Q: The target is the phosphonate C-P lyase system protein PhnH from Alphaproteobacteria: MDASALIAVPVPNDLERLHNATYDALMWALARPGTVQTLPQPGLEAIVETLIDRECRVFSGHKTLLPLIASTGAAITGARDADHAFIDLETEAGLRDLAVAPAGSHLYPDDGATVFSGARIGEGQGLRLRGPGIETYEDIRLGGLRPDIWTLRATRCLYPTGFELFFVDGDRVVGLPRSTTVEVL

The starting binder is a nanobody, numbered sequentially along its chain: QVKLQQSGGGLVQPGGSLRLSCAASESISSLNMMGWYRQAPGNQRELVATITSDGLTIYADSVKGRFTISRDNAKNTVYLQMNNLEPGDTAVYYCNLARLRKGAPIEQYWGQGTQVTVSS

The two are predicted to dock like this:
């Protein structure tokens, strides 16, 4: 028996540490909307590996994510039925997918979807954010998105109902919970 | 302040057709998104169809191929043509307008609601 076996058992593997760090970054992104959080591994793939399991219903508008999602055992669904949705919000198809994503109900507002999209953080459209987790307002810039997603979001996120949005740019993520008010600058 | 006046609706047999109208008190050519939502008893309000300012149409899967949204900018009116109606289409239908103004929260306006009943 080599010495690394003694240290590794019961040493947590690096995968467990990556999942915890990923989960923490996402939780902070929702707790502090508009702030940039750092993922330990870049891209939507790391989020799939951390969050998606056999009990999830998942939509992806990114064909490249489908093999990874399938490997988790999750049910692959349309956007209307998903609890987690990976949507390309730069596209017309992505706008349509977001339009039908679950927004929960007044009795069960947490049943709304969690939506992930690629974006360019720090460039593009200026946005002013207000709401829980923000002292007065937080100004951010998001690029690589259709401009009409903001009006669409406003029609679907009628607090307490709505969906949660995450914008991912490499190893950076910004969260936009349903409670956050968005003003386009 | 934009006002939305709905018209149309009523009782129809399965397989029938209805046309809903929603007239806005201001020009709709500058508005970002107009659409139709519906709410059946015991359910949350759901999207039926929406049209963006650049003319992109979006439909719920349950109505795709049967319903058509359109707008007439000269009359400041959006229409929902509903064909091949089913009992599951029974609901109160609401017109919605969402308008983006830079430097202000996104504005939303809702029509008064129009009952559509498809009797089996």
């Amino acid at each position: 028996m080599d010495a690394s076996a003694l240290i590794a058992v019961p040493v947590p593997n690096d995968l467990e540490r990556l999942h915890n760090a990923t989960y923490d970054a996402l939780m902070w992104a929702l707790a502090r909307p508009g702030t940039v959080q750092t993922l330990p591994q870049p891209g939507l793939e790391a989020i799939v590996e951390t969050l998606i399991d056999r009990e999830c219903r998942v939509f992806s508008g990114h064909k490249t994510l489908l093999p990874l999602i399938a490997s988790t055992g999750a049910a692959i669904t349309g956007a209307r039925d998903a609890d987690h949705a990976f949507i390309d919000l730069e596209t017309e198809a992505g706008l349509r997918d977001l339009a039908v994503a679950p927004a929960g109900s007044h009795l069960y507002p947490d049943d709304g979807a969690t939506v992930f999209s690629g974006a360019r953080i720090g460039e593009g459209q200026g946005l002013r954010l207000r709401g829980p987790g923000i002292e007065t307002y937080e100004d951010i810039r998001l690029g690589g998105l259709r401009p009409d997603i903001w009006t669409l979001r406003a029609t679907r996120c009628l607090y307490p109902t709505g969906f949660e949005l995450f914008f991912v740019d490499g190893d950076r993520v910004v969260g936009l919970p349903r409670s956050t008010t968005v003003e386009v600058l | 302040q934009v006002k939305l006046q709905q018209s149309g609706g009523g009782l129809v047999q399965p397989g029938g057709s209805l046309r809903l109208s929603c007239a806005a008190s201001e020009s709709i050519s500058s508005l970002n998104m107009m659409g139709w939502y519906r709410q059946a008893p015991g359910n949350q309000r759901e999207l039926v169809a929406t049209i963006t300012s650049d003319g992109l149409t979006i439909y719920a899967d349950s109505v795709k191929g049967r319903f058509t949204i359109s707008r007439d900018n000269a009359k400041n009116t959006v229409y929902l043509q509903m064909n091949n109606l089913e009992p599951g289409d029974t609901a109160v239908y609401y017109c919605n307008l969402a308008r983006l103004r830079k430097g202000a929260p996104i504005e939303q306006y809702w029509g008064q609601g129009t009952q559509v009943t498809v009797s089996s």

Where do they meet?

A: The structures and binding effects discussed here all come from computation, not measurement. The nanobody's CDR2 lies against the target's helical Glu92, Leu95, Arg96 and Ala99. CDR1, CDR3 and framework Tyr37 cover the target's helix around Thr151 to Thr155, and CDR3 also reaches a target strand at Glu183 and Val184.

Q: What does p.Gly103Asn do in CDR3?

A: It is predicted to be harmless but no help, so the parent sequence stays. Binder residue 103 hydrogen-bonds to the target's Val184 backbone to backbone, which either amino acid can do.

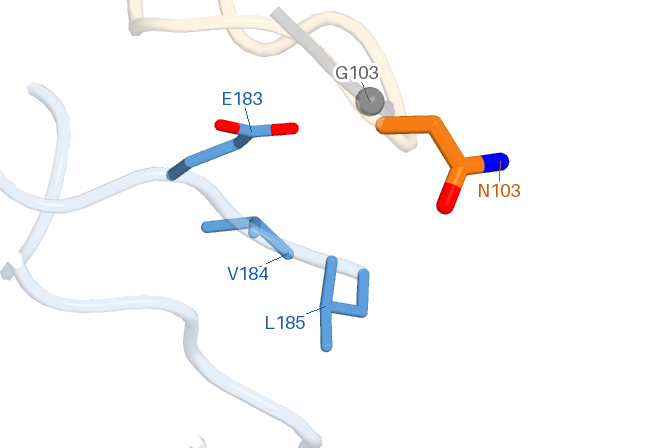
The p.Gly103Asn site near target Glu183, Val184 and Leu185, with the old side chain gray, the new one orange and target residues blue. Here and below, any dashes link polar atoms that lie close in one sampled model; only those that persist from model to model count as bonds in the text.

Q: And p.Ala104Glu, next door?

A: Computed binding goes up sharply, and this candidate becomes the parent sequence. Glutamate keeps alanine's backbone hydrogen bond to the target's Glu183 and adds no contact itself. Farther off, binder Ser53 gains a hydrogen bond to target Asp148, and binder Tyr37 and Gln44 gain packing. The nanobody may settle differently, but the local contacts do not explain the gain.

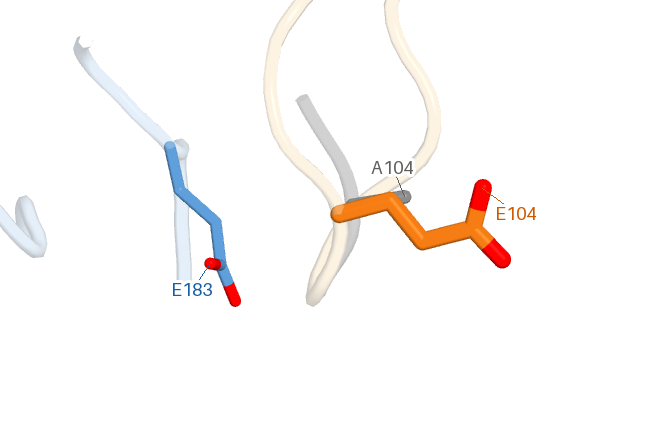
The p.Ala104Glu mutation beside target Glu183.

Q: How about p.Leu56Met in CDR2 with p.Gly103Phe?

A: The pair underperforms badly in silico. Methionine adds the target's Leu95 to leucine's contacts with Glu92 and Arg96, and phenylalanine packs against target Leu185. However, the binder's Ser53 loses its bond to target Asp148, and some packing goes elsewhere. The larger side chains may displace the binder, though neither can be blamed alone.

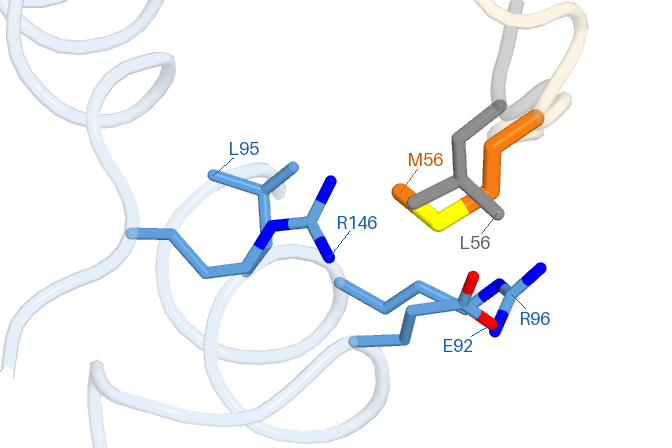
The p.Leu56Met mutation among target Glu92, Leu95, Arg96 and Arg146.

Q: What of p.Leu56Tyr with p.Pro105Ala in CDR3?

A: This candidate is far inferior by the score. The binder's leucine rests on target Glu92 and Arg96, and its proline grazes the target strand, but with both replaced the complex cannot be modelled reliably. A bulky ring or a looser loop could be responsible.

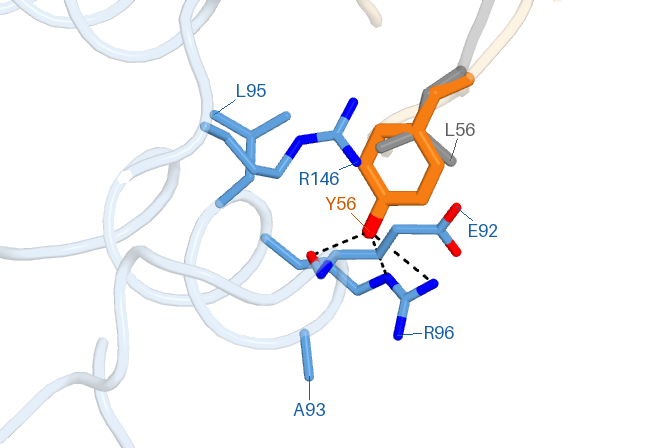
The p.Leu56Tyr mutation with target Glu92, Ala93, Leu95, Arg96 and Arg146.

Q: And p.Leu56Trp alone?

A: It is predicted to be very harmful. Leucine's fit against the target's Glu92 and Arg96 gives way to an uncertain binding position. As this is the only mutation, it suggests that the spot has little room for a large, rigid ring.

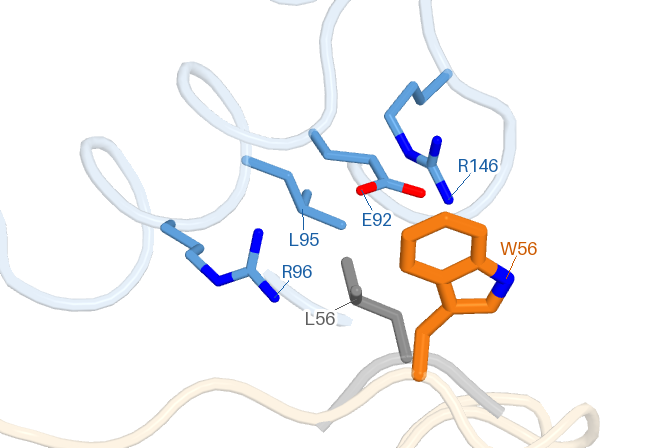
The p.Leu56Trp variant overlaid on the parent sequence's pose, near target Glu92, Leu95, Arg96 and Arg146.

Q: What follows from p.Met33Thr in CDR1 with p.Leu100Ala in CDR3?

A: The candidate outperforms the parent sequence in silico and replaces it. Methionine only packs against the target's Asp148, Thr151 and Leu152. Threonine packs against Thr151, Leu152 and Thr155, and hydrogen-bonds to Thr151 and the Leu152 backbone. Alanine gives up leucine's contact with target Thr151 but keeps Val184, while binder Leu31 reaches target Pro147 and Asp148. Smaller side chains plausibly let this helix come closer, although the two mutations share the credit.

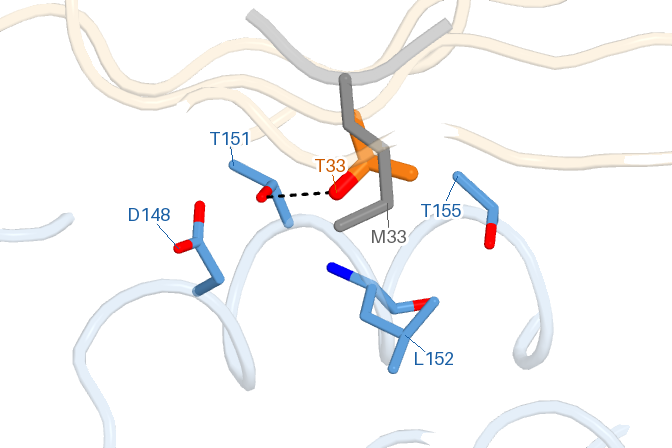
The p.Met33Thr mutation facing target Asp148, Thr151, Leu152 and Thr155.

Q: And p.Arg99Leu with p.Gln108Asn, both in CDR3?

A: Computed binding goes up, and both are carried forward. Binder residue 99 only brushes the target's Thr151, before and after. The shorter asparagine keeps glutamine's hydrogen bond to the target's Ala154 backbone, but packs against Leu158 instead of Ala154 and Thr155. Binder Leu31 also gains target Thr151, and binder Ile106 gains target Val184. That suggests a snugger fit, without showing which mutation supplies it.

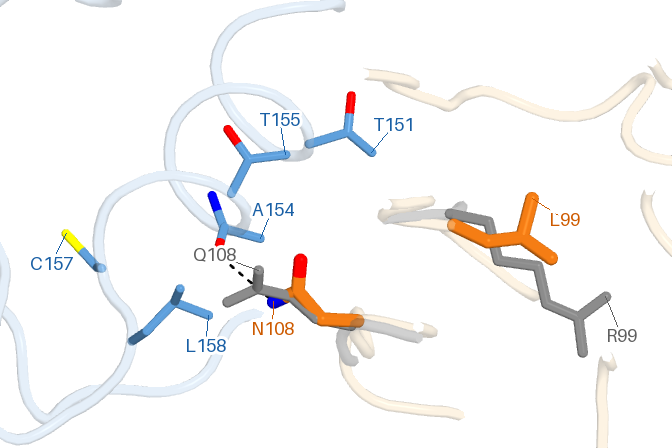
The p.Gln108Asn and p.Arg99Leu mutations near target Thr151, Ala154, Thr155, Cys157 and Leu158.

Q: How does p.Asp54Ser in CDR2 fare together with p.Gly103Asn?

A: Computed binding holds level, so neither is kept. The binder's aspartate forms a salt bridge with target Arg146 but sits near the like-charged Asp148. Serine exchanges both for a hydrogen bond to Asp148, so loss and relief may cancel. Binder residue 103 keeps its backbone bond, which in this parent sequence goes to target Glu183.

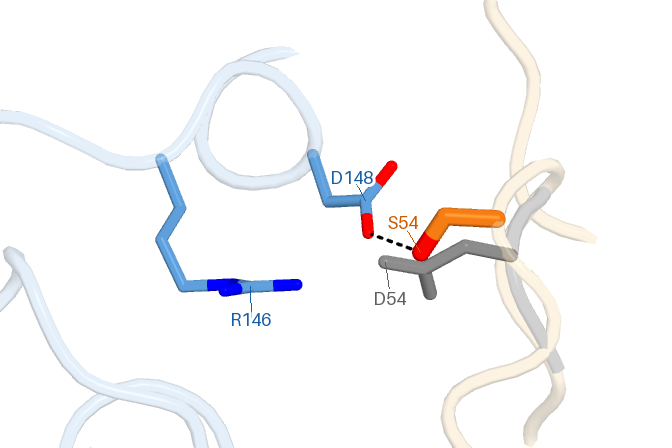
The p.Asp54Ser mutation beside target Arg146 and Asp148.

Q: What about p.Leu56Asp with p.Asn96Thr in CDR3?

A: The pair is inferior by the score. Leucine here packs against the target's Glu92, Leu95 and Arg96. Aspartate keeps only Leu95 and, despite a salt bridge to Arg146, brings negative charge near Glu92 and Asp148. Threonine loses asparagine's faint contact with target Thr155. Repulsion and lost packing are likely causes, though threonine may contribute.

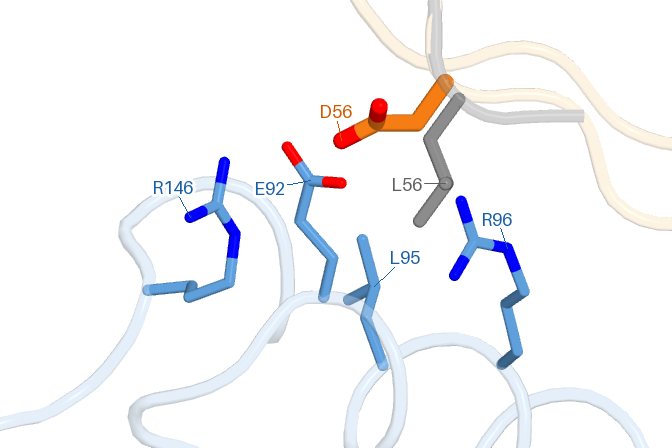
The p.Leu56Asp mutation among target Glu92, Leu95, Arg96 and Arg146.

Q: And p.Asn96Phe by itself?

A: It is predicted to be neutral and is not adopted. The ring rests on the target's Thr155, which asparagine hardly reaches. Meanwhile, target Leu158 exchanges binder Asn108 for Tyr37, and binder Ser53 loses its backbone bond to target Asp148, perhaps offsetting the gain.

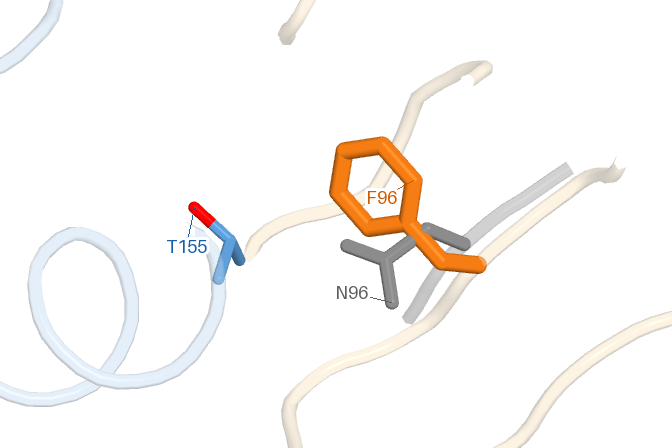
The p.Asn96Phe mutation next to target Thr155.

Q: What does p.Thr57Arg do in CDR2?

A: The candidate ties in silico, leaving the parent sequence in place. Threonine and arginine alike only skim the target's Arg96, so the added charge seems to find no partner.

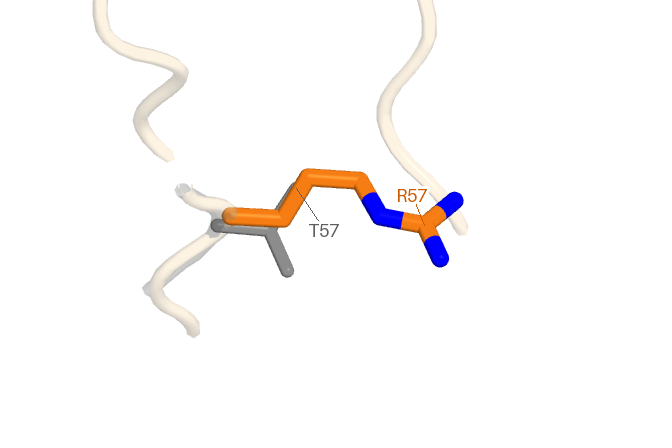
The p.Thr57Arg mutation, with no target residue near enough to draw.

Q: How about p.Pro105Leu with p.Ile106Val in CDR3?

A: Together they underperform in silico. Leucine gains packing on the target's Glu183. Valine keeps isoleucine's backbone bond to target Val182, but loses its packing on Trp150, Val182 and Val184. Binder Thr33 also loses hold of target Leu152. Isoleucine's extra carbon probably helps bridge helix and strand, though removing proline could also reshape the loop.

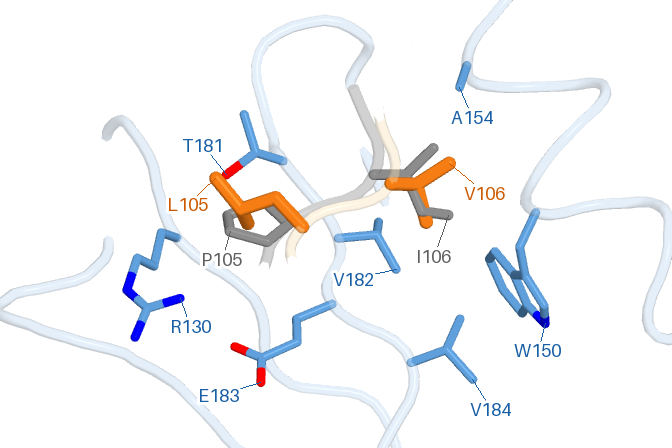
The p.Ile106Val and p.Pro105Leu mutations with target Arg130, Trp150, Ala154 and Thr181 to Val184.

Q: And p.Thr57Gln?

A: Computed binding is essentially unchanged, so threonine stays. Glutamine likewise makes only glancing contact with the target's Arg96, consistent with a position at the rim of the interface.

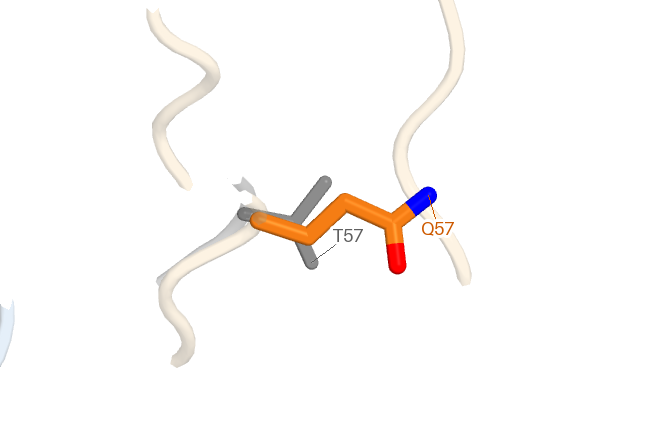
The p.Thr57Gln mutation, with no target residue within drawing range.

Q: What comes of p.Ala98Val with p.Glu104Arg in CDR3?

A: Computed binding goes down steeply. Valine adds the target's Thr155 to alanine's contact with Thr151, and arginine keeps the backbone bond to target Glu183. Yet binder Thr33 loses target Leu152, and binder Ile106 loses target Thr151. Valine may wedge the helix away, or reversing the charge may undo glutamate's benefit.

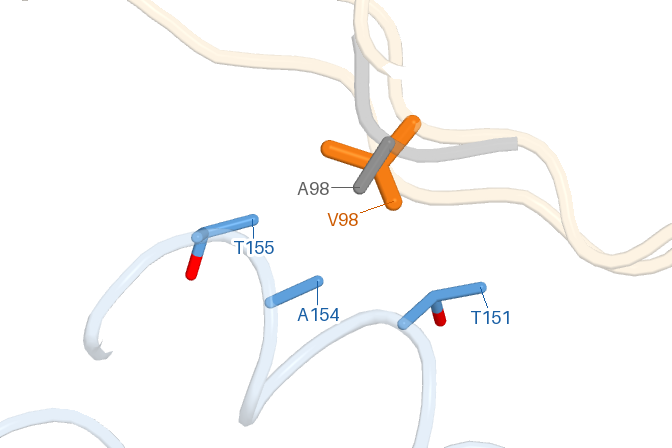
The p.Ala98Val mutation against target Thr151, Ala154 and Thr155.

Q: And p.Thr52Tyr in CDR2 with p.Gly103Arg?

A: The combination is predicted to be strongly harmful. Tyrosine extends threonine's contact with the target's Asp148 to Leu95 and Leu152, while arginine retains the backbone bond to Glu183. Binder Thr33 again loses target Leu152, along with its packing on Thr151. The ring may crowd it out, but arginine's part is unresolved.

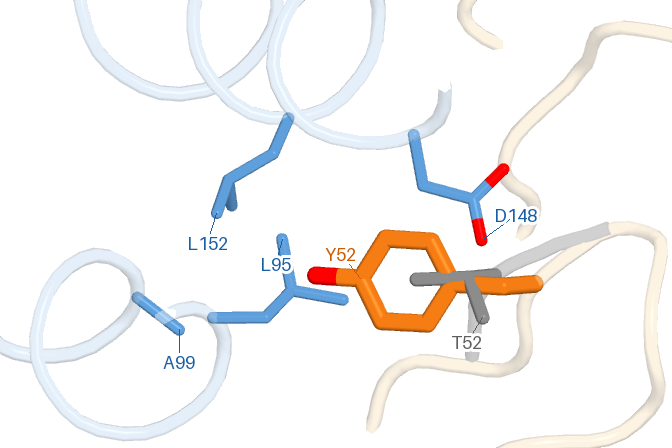
The p.Thr52Tyr mutation among target Leu95, Ala99, Asp148 and Leu152.

Q: Which candidate is best overall?

A: The one carrying p.Met33Thr, p.Arg99Leu, p.Leu100Ala, p.Ala104Glu and p.Gln108Asn. It is far superior to the start by the score, and its interface is predicted with confidence.

Its sequence is: QVKLQQSGGGLVQPGGSLRLSCAASESISSLNTMGWYRQAPGNQRELVATITSDGLTIYADSVKGRFTISRDNAKNTVYLQMNNLEPGDTAVYYCNLALARKGEPIENYWGQGTQVTVSS

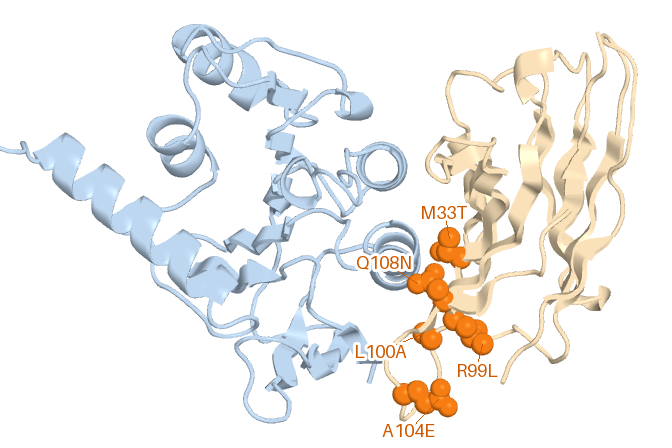
The final complex, with the target pale blue, the binder pale orange and the side chains changed from the start as orange spheres.

Q: What does this target want from a binder?

A: The predictions favor compact side chains against the target's Thr151 to Thr155 helix: a hydrogen-bonding threonine at binder position 33, alanines at 98 and 100, and asparagine at 108, with leucine alongside at 99. Most of that evidence comes from paired mutations. They also favor binder Ile106 bridging helix and strand, backbone bonds from CDR3 to that strand, and glutamate at binder 104, though its benefit is unexplained. Against the target's Glu92, Leu95 and Arg96, the medium-sized, nonpolar Leu56 does best.

Binder position 57 tolerates longer polar residues, 96 accepts phenylalanine and 103 accepts asparagine, all without predicted gain. The predictions argue against tryptophan at binder 56 and, less certainly, against tyrosine or negative charge there, shortening Ile106, or added bulk at 52, 98 and 103, especially if it costs the binder's Thr33 its hold on the helix.